Interviewer: The target is ribosomal RNA large subunit methyltransferase H from a Bacteroidia bacterium.

Target sequence: MKVELLVIGKVKQGFVNEGIAEYEKRIKHFVKFKINRLPSPKIKSKDEIQIVNAESLKLLSQIDKQDNLILLEIGGKSYNTLQFSKFIDKNINGFGGKTIFLIGGAYGVSDELKKRANHKISMSEFTFTHDMAQLILLEQLYRGYTVLNKIPYHH

Starting minibinder: GKAEEDAKLLKELNAQAEVIKGRLKALVDYVLGKLPNDKEVVRQILNLKDRVEKLLAMYEKAPLSFKPNVIVVMNETLDEDTVKYNKIIAEKQ

The predicted pose of the binder on its target:
Amino acid sequence: MKVELLVIGKVKQGFVNEGIAEYEKRIKHFVKFKINRLPSPKIKSKDEIQIVNAESLKLLSQIDKQDNLILLEIGGKSYNTLQFSKFIDKNINGFGGKTIFLIGGAYGVSDELKKRANHKISMSEFTFTHDMAQLILLEQLYRGYTVLNKIPYHH
Amino acid sequence: GKAEEDAKLLKELNAQAEVIKGRLKALVDYVLGKLPNDKEVVRQILNLKDRVEKLLAMYEKAPLSFKPNVIVVMNETLDEDTVKYNKIIAEKQ
């Protein structure tokens, strides 16, 4: 069983990178975990639709047919902490294969990538920067695992 | 005219797609030749082969206006994975 965060683009803020590294380390105590960070495709178009489609092709290039894909999007299903811990148990631990959490770029993802997603979840009605969304997701993933393993962290 | 220009562009892009097919085969053959008994590396390179072949299929179906972007994505994927596997092979030899 493996869990991966799949993202495109660099994290620009040092404190966010430090936070991501800390929660990545903590998550690795519960599950085999890695971050797969892809550079943005170097296309000449400034058209948002072409950019989104090229980014989505690059993300799709990293997803095997059998992978369990969890797409983060505003319209996805919302969870509180206990519900998310149960989601992890059922849909990640119960799956057994590789699970990929995917955060799209600033313009979202293509329809093809949305159709590929096995699950669509939302972290908040608030909008987060791309960098902060990564940190918040990792903290929430860690928090969900602490609940499952009865480790005092969530109150 | 426009029809002649589109046919010329498509011919050029198809040639680039053929180069990409050759690049994929060369990378796969190289990795399998160097590390044939490393099960994890073998699994990874065969997954890469499958993913790039899916991109090639999408290239075939893409409208002409988008085909150049598919070429960019495929070349970038191969560039990145060539660096990755050269590093893995160097570390294991």

Designer: Every structure and change in binding discussed here is a computational prediction, with nothing measured in the lab.

Interviewer: Is the first mutant, L55F, a gain, a loss or neutral for binding?

Designer: A large predicted loss. Leu55, in the binder's second helix, rests against the target's Leu57. With phenylalanine there, the model finds no convincing way to dock the binder. Both side chains are hydrophobic, so the rigid ring may simply be too bulky. Leucine stays.

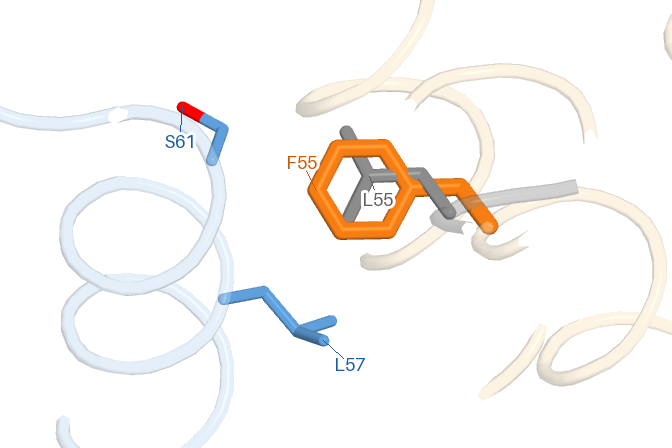
L55F beside the target's Leu57 and Ser61, with the old side chain gray, the new one orange and target residues blue. Only one of the repeated predictions is pictured each time, with dashes for its possible hydrogen bonds; the discussion ignores those that don't recur across predictions.

Interviewer: Does N47Y improve binding, or is it a liability?

Designer: It's predicted to be a serious liability. The binder's Asn47, also in helix 2, lies against the target's Asp64 and hydrogen-bonds to it. The mutant has no reliable placement, perhaps because tyrosine is too large to fit beside that loop.

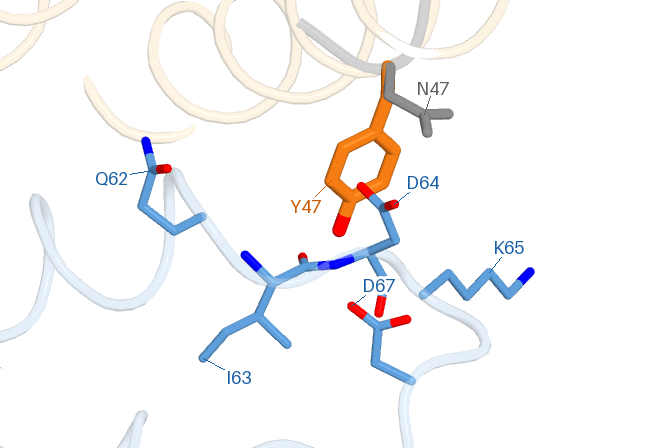
N47Y, overlaid on the earlier pose, near the target's loop residues Ile63, Asp64 and Lys65.

Interviewer: Which direction does binding move with V73K?

Designer: Sharply downward, in the prediction. Val73, in the binder's third helix, nestles among the target's Ala54, Leu57 and Lys58. Lysine leaves the docking uncertain, probably because it pushes a positive charge into a largely nonpolar patch beside another lysine.

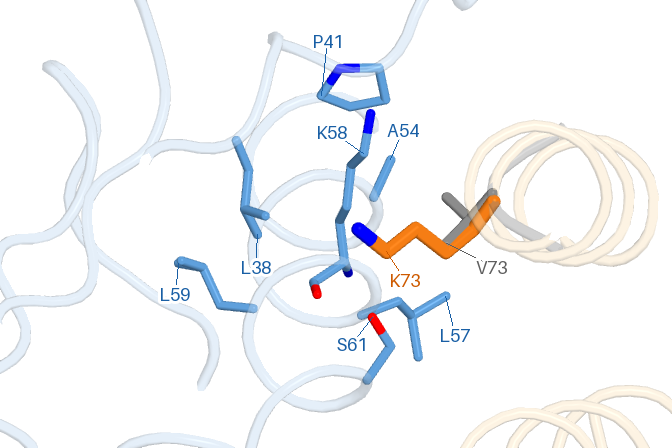
V73K, overlaid on the earlier pose, among target residues including Ala54, Leu57 and Lys58.

Interviewer: What consequence does R51D have for binding?

Designer: Modelled binding becomes much weaker. From helix 2, the binder's Arg51 forms a salt bridge with the target's Asp64, hydrogen-bonds to the backbone of its Ser61, and touches Ser61 and Gln62. No dependable complex emerges with aspartate, which is shorter and would presumably repel Asp64.

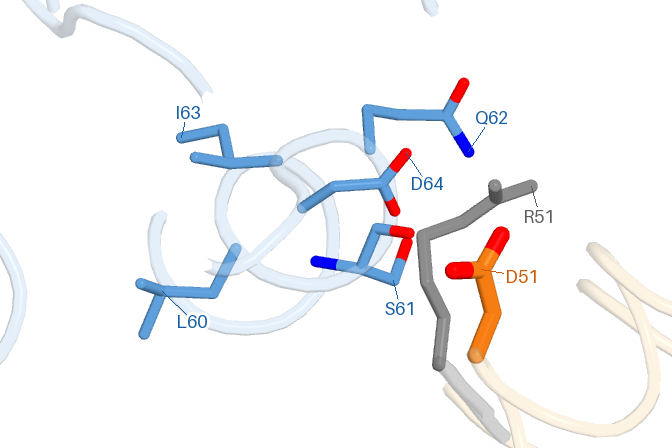
R51D beside the target's stretch from Leu60 to Asp64.

Interviewer: How would you label R43W?

Designer: Neutral, as computed. Arg43, in the binder's helix 2, sits near the like charge of the target's Lys2. Tryptophan removes that pairing and leans on the target's Gln66, but neither change seems to matter much. The starting sequence remains the best design so far.

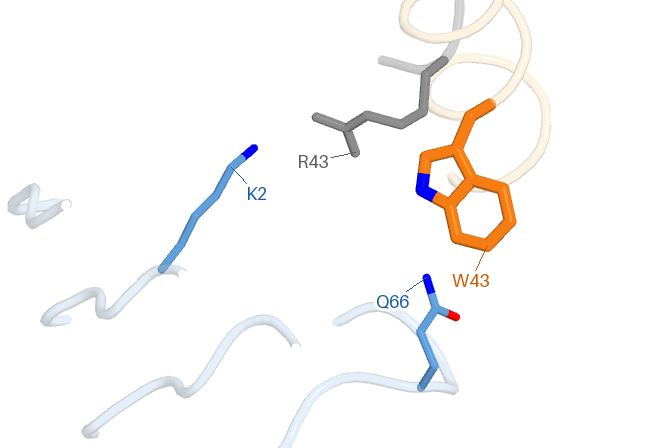
R43W with the target's Lys2 and Gln66.

Interviewer: Does N47S help or hurt?

Designer: Neither, according to the model. Serine gives up the contact with the target's Asp64, while the binder's Glu76 picks up one with the target's Lys42. The asparagine's hydrogen bond therefore looks dispensable, which supports bulk as tyrosine's problem. Asn47 is retained.

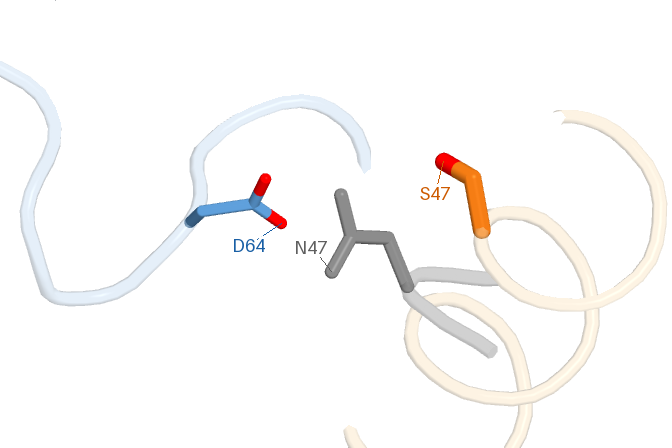
N47S next to the target's Asp64.

Interviewer: Which way does E80H move things?

Designer: Predicted binding stays about flat. Glu80, in the binder's helix 3, touches the target's Pro39 and forms a salt bridge with its Lys58. Histidine only grazes the target's Asn36, Leu38 and Gln62. Elsewhere, the binder's Arg43 is no longer near the target's Lys2, and its Arg51 loses touch with Gln62. Losing the bridge may be tolerable because the binder's Glu76 also pairs with Lys58. The edit isn't kept.

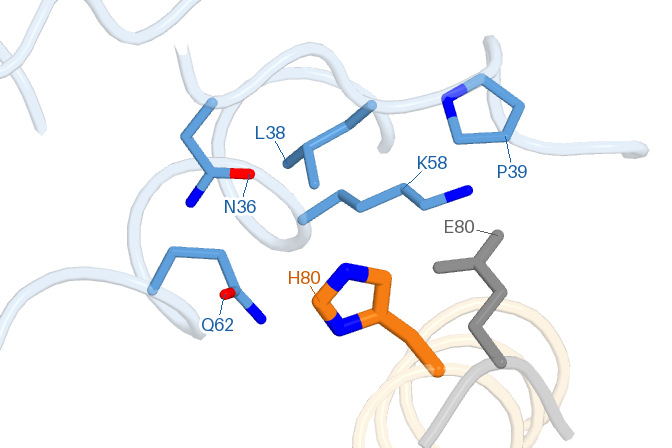
E80H with the target's Asn36, Leu38, Pro39, Lys58 and Gln62.

Interviewer: What does N69L do to binding?

Designer: It's expected to leave it essentially unchanged. Asn69, in the binder's helix 3, touches the target's Ile43 and hydrogen-bonds to its Gln50. Leucine instead meets the target's Asn53, Ala54 and Leu57, and the binder shifts. The binder's Asn47 lets go of the target's Asp64, while its Lys54 gains a salt bridge there and a contact with Ser61. Its Asp50 comes near Asp64's like charge, and its Arg43 leaves the target's Lys2. These trades may cancel out, and Asn69 stays.

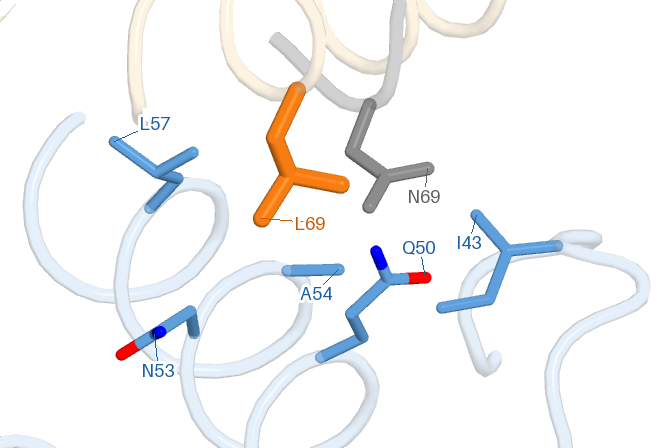
N69L with the target's Ile43, Gln50, Asn53, Ala54 and Leu57.

Interviewer: Gain, loss or neutral for L55I?

Designer: A predicted gain. Where the binder's leucine touched the target's Leu57, isoleucine lies against Ser61. It is the same size but branches closer to the backbone. Considering phenylalanine too, I infer that shape matters here more than added hydrophobic bulk. This becomes the best design so far, and the next edit builds on it.

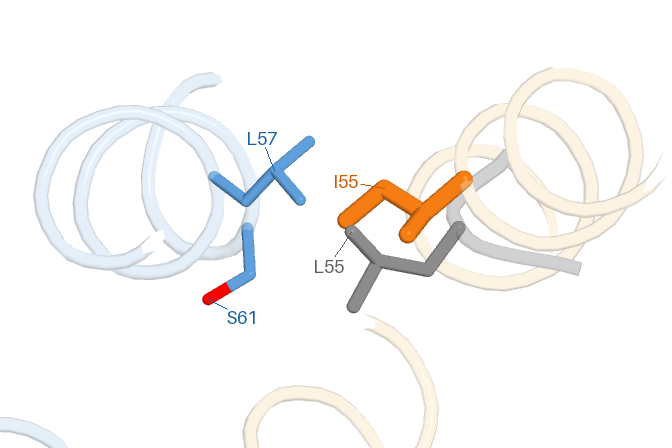
L55I with the target's Leu57 and Ser61.

Interviewer: Is M58Q an improvement or a liability?

Designer: Neither; it's computed to be neutral. Met58, in the binder's helix 2, contacts the target's Leu57 and Glu112. Glutamine exchanges that packing for a hydrogen bond to Glu112, and the binder's Glu80 slips off the target's Pro39. The position seems to accept either chemistry, and methionine remains.

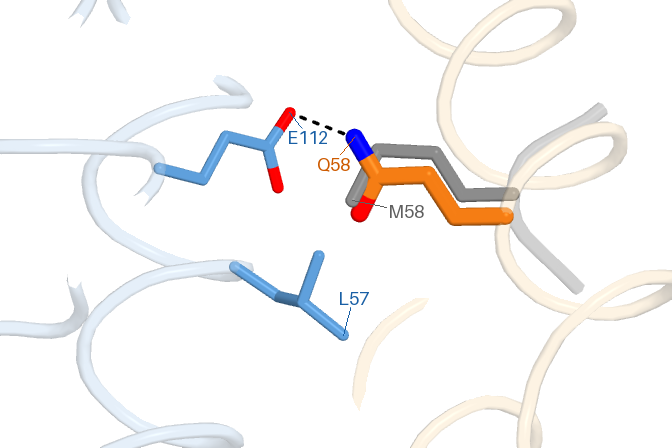
M58Q with the target's Leu57 and Glu112.

Interviewer: Where does binding go with R51E?

Designer: Steeply down, the model says. In the best design so far, the binder's Arg51 runs along the target from Ser61 to Asp64, with its backbone hydrogen bond and salt bridge intact. Glutamate gives no credible docking. It reaches further than aspartate yet fares similarly, suggesting that the negative charge, or the loss of arginine's bonds, is the trouble.

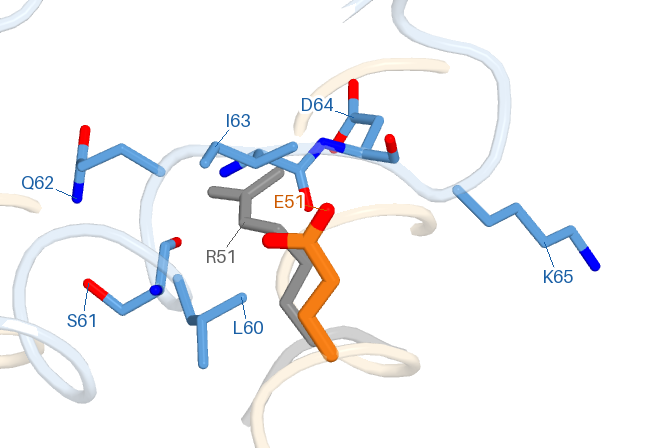
R51E, overlaid on the earlier pose, along the target's Leu60 to Lys65.

Interviewer: What follows from D50E?

Designer: Predicted binding becomes stronger. Neither aspartate nor glutamate at this helix 2 position holds a lasting contact with the target, though the binder's Phe66 registers a contact with the target's Ala54. The contacts don't really explain the gain; glutamate's greater preference for helices might contribute. Glu50 joins Ile55 in the best design so far.

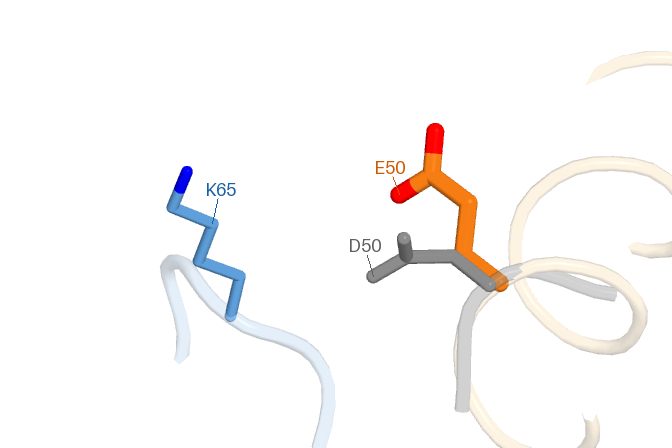
D50E near the target's Lys65.

Interviewer: And how do you label F66L?

Designer: A large gain, as modelled. Phe66, in the binder's helix 3, spreads over the target's Gln50, Asn53, Ala54 and Leu57, whereas leucine touches only Gln50 and Asn53. On helix 2, the binder's Glu50 now reaches the target's Lys65 and its Ile55 meets Leu60, although its Lys54 approaches the like charge of the target's Arg116. The binder's Asn69 and Glu80 release the target's Ile43 and Pro39, respectively. Plausibly, the smaller side chain lets both helices settle better. The edit is carried forward.

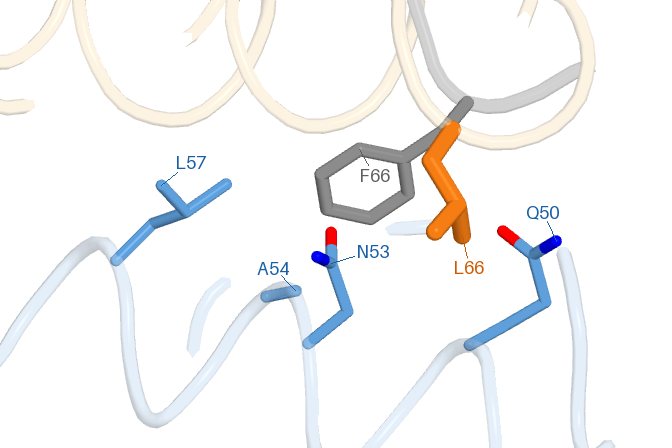
F66L with the target's Gln50, Asn53, Ala54 and Leu57.

Interviewer: Does G33K help binding or hinder it?

Designer: Neither, in the prediction. This position is in the binder's first helix, and neither glycine nor lysine engages the target, which probably explains the indifference. Glycine stays.

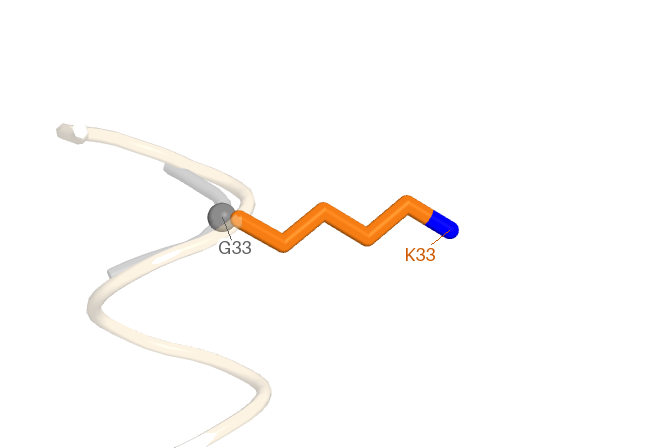
G33K, with no target residue close enough to draw.

Interviewer: Which direction does E76K take it?

Designer: Far downward, as computed. Glu76, in the binder's helix 3, hydrogen-bonds to the backbone of the target's Lys42 and forms a salt bridge with its Lys58. With lysine, the model cannot place the binder with any certainty. The charge reversal likely turns attraction into repulsion.

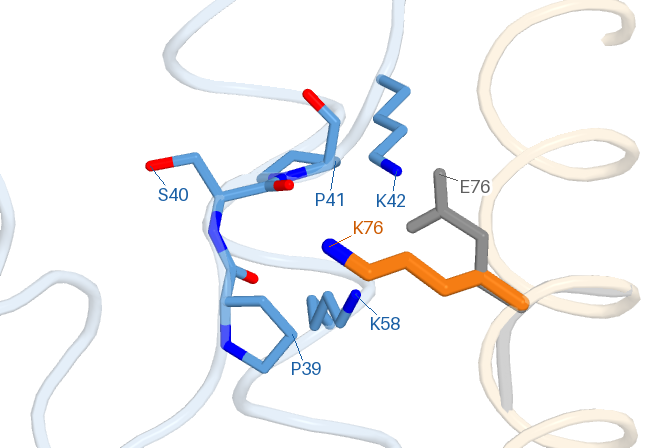
E76K, overlaid on the earlier pose, near the target's Pro39 to Lys42 and Lys58.

Interviewer: What effect does E50K have?

Designer: Binding is predicted to weaken. The binder's Glu50 lies against the target's Lys65, and lysine loses that contact, possibly through repulsion. Lysine also suits helices, so helix preference alone is unlikely to account for this position. Glutamate stays.

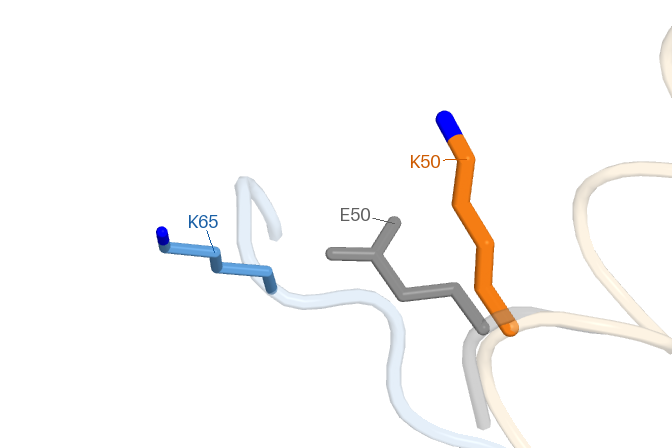
E50K near the target's Lys65.

Interviewer: Is P63D a gain, a loss or neutral?

Designer: Neutral, by the model. Pro63 is in the binder's loop between helices 2 and 3. Neither it nor aspartate makes a persistent target contact, so the edit seems to leave the interface alone. It isn't adopted.

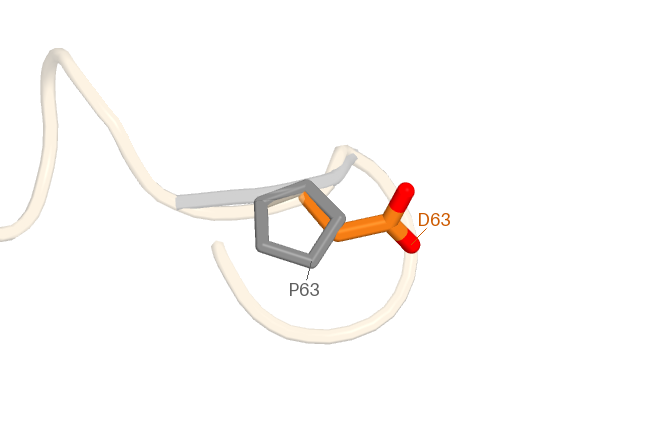
P63D, with no target residue near enough to show.

Interviewer: Which design comes out best overall?

Designer: The one with D50E+L55I+F66L. It has a confidently modelled interface and is predicted to bind far better than the start.

Final sequence: GKAEEDAKLLKELNAQAEVIKGRLKALVDYVLGKLPNDKEVVRQILNLKERVEKILAMYEKAPLSLKPNVIVVMNETLDEDTVKYNKIIAEKQ

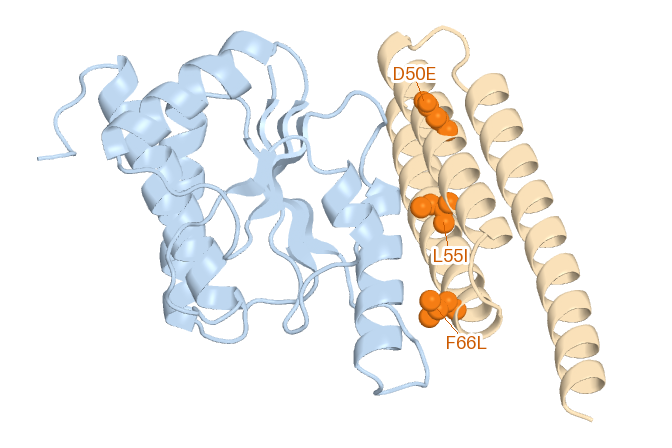
The final complex, with the target pale blue, the binder pale orange and the side chains changed by D50E+L55I+F66L as orange spheres.

Interviewer: So what does this target want from a binder?

Designer: The predictions favor a compact hydrophobic center with complementary charges on either side. The binder's Val73 covers the target's Ala54, Leu57 and Lys58, supported by the binder's Val70 and Met58 at Leu57. Isoleucine suits binder position 55, against the target's Leu60, and leucine suits position 66, against its Gln50 and Asn53. The binder's Asn69 hydrogen-bonds to that same pair, though leucine was tolerated there earlier.

On one side, the predictions favor arginine at binder position 51, facing the target's Asp64 and Ser61 backbone, and glutamate at 50, beside its Lys65. On the other, they favor glutamate at binder position 76, facing the target's Lys58 and Lys42 backbone. Binder positions 33, 43, 58, 63 and 80 each accept the one substitution tried, and 47 accepts serine.

The models argue against aromatic rings at binder positions 47, 55 and 66, acidic side chains at 51, and lysine at 50, 73 or 76.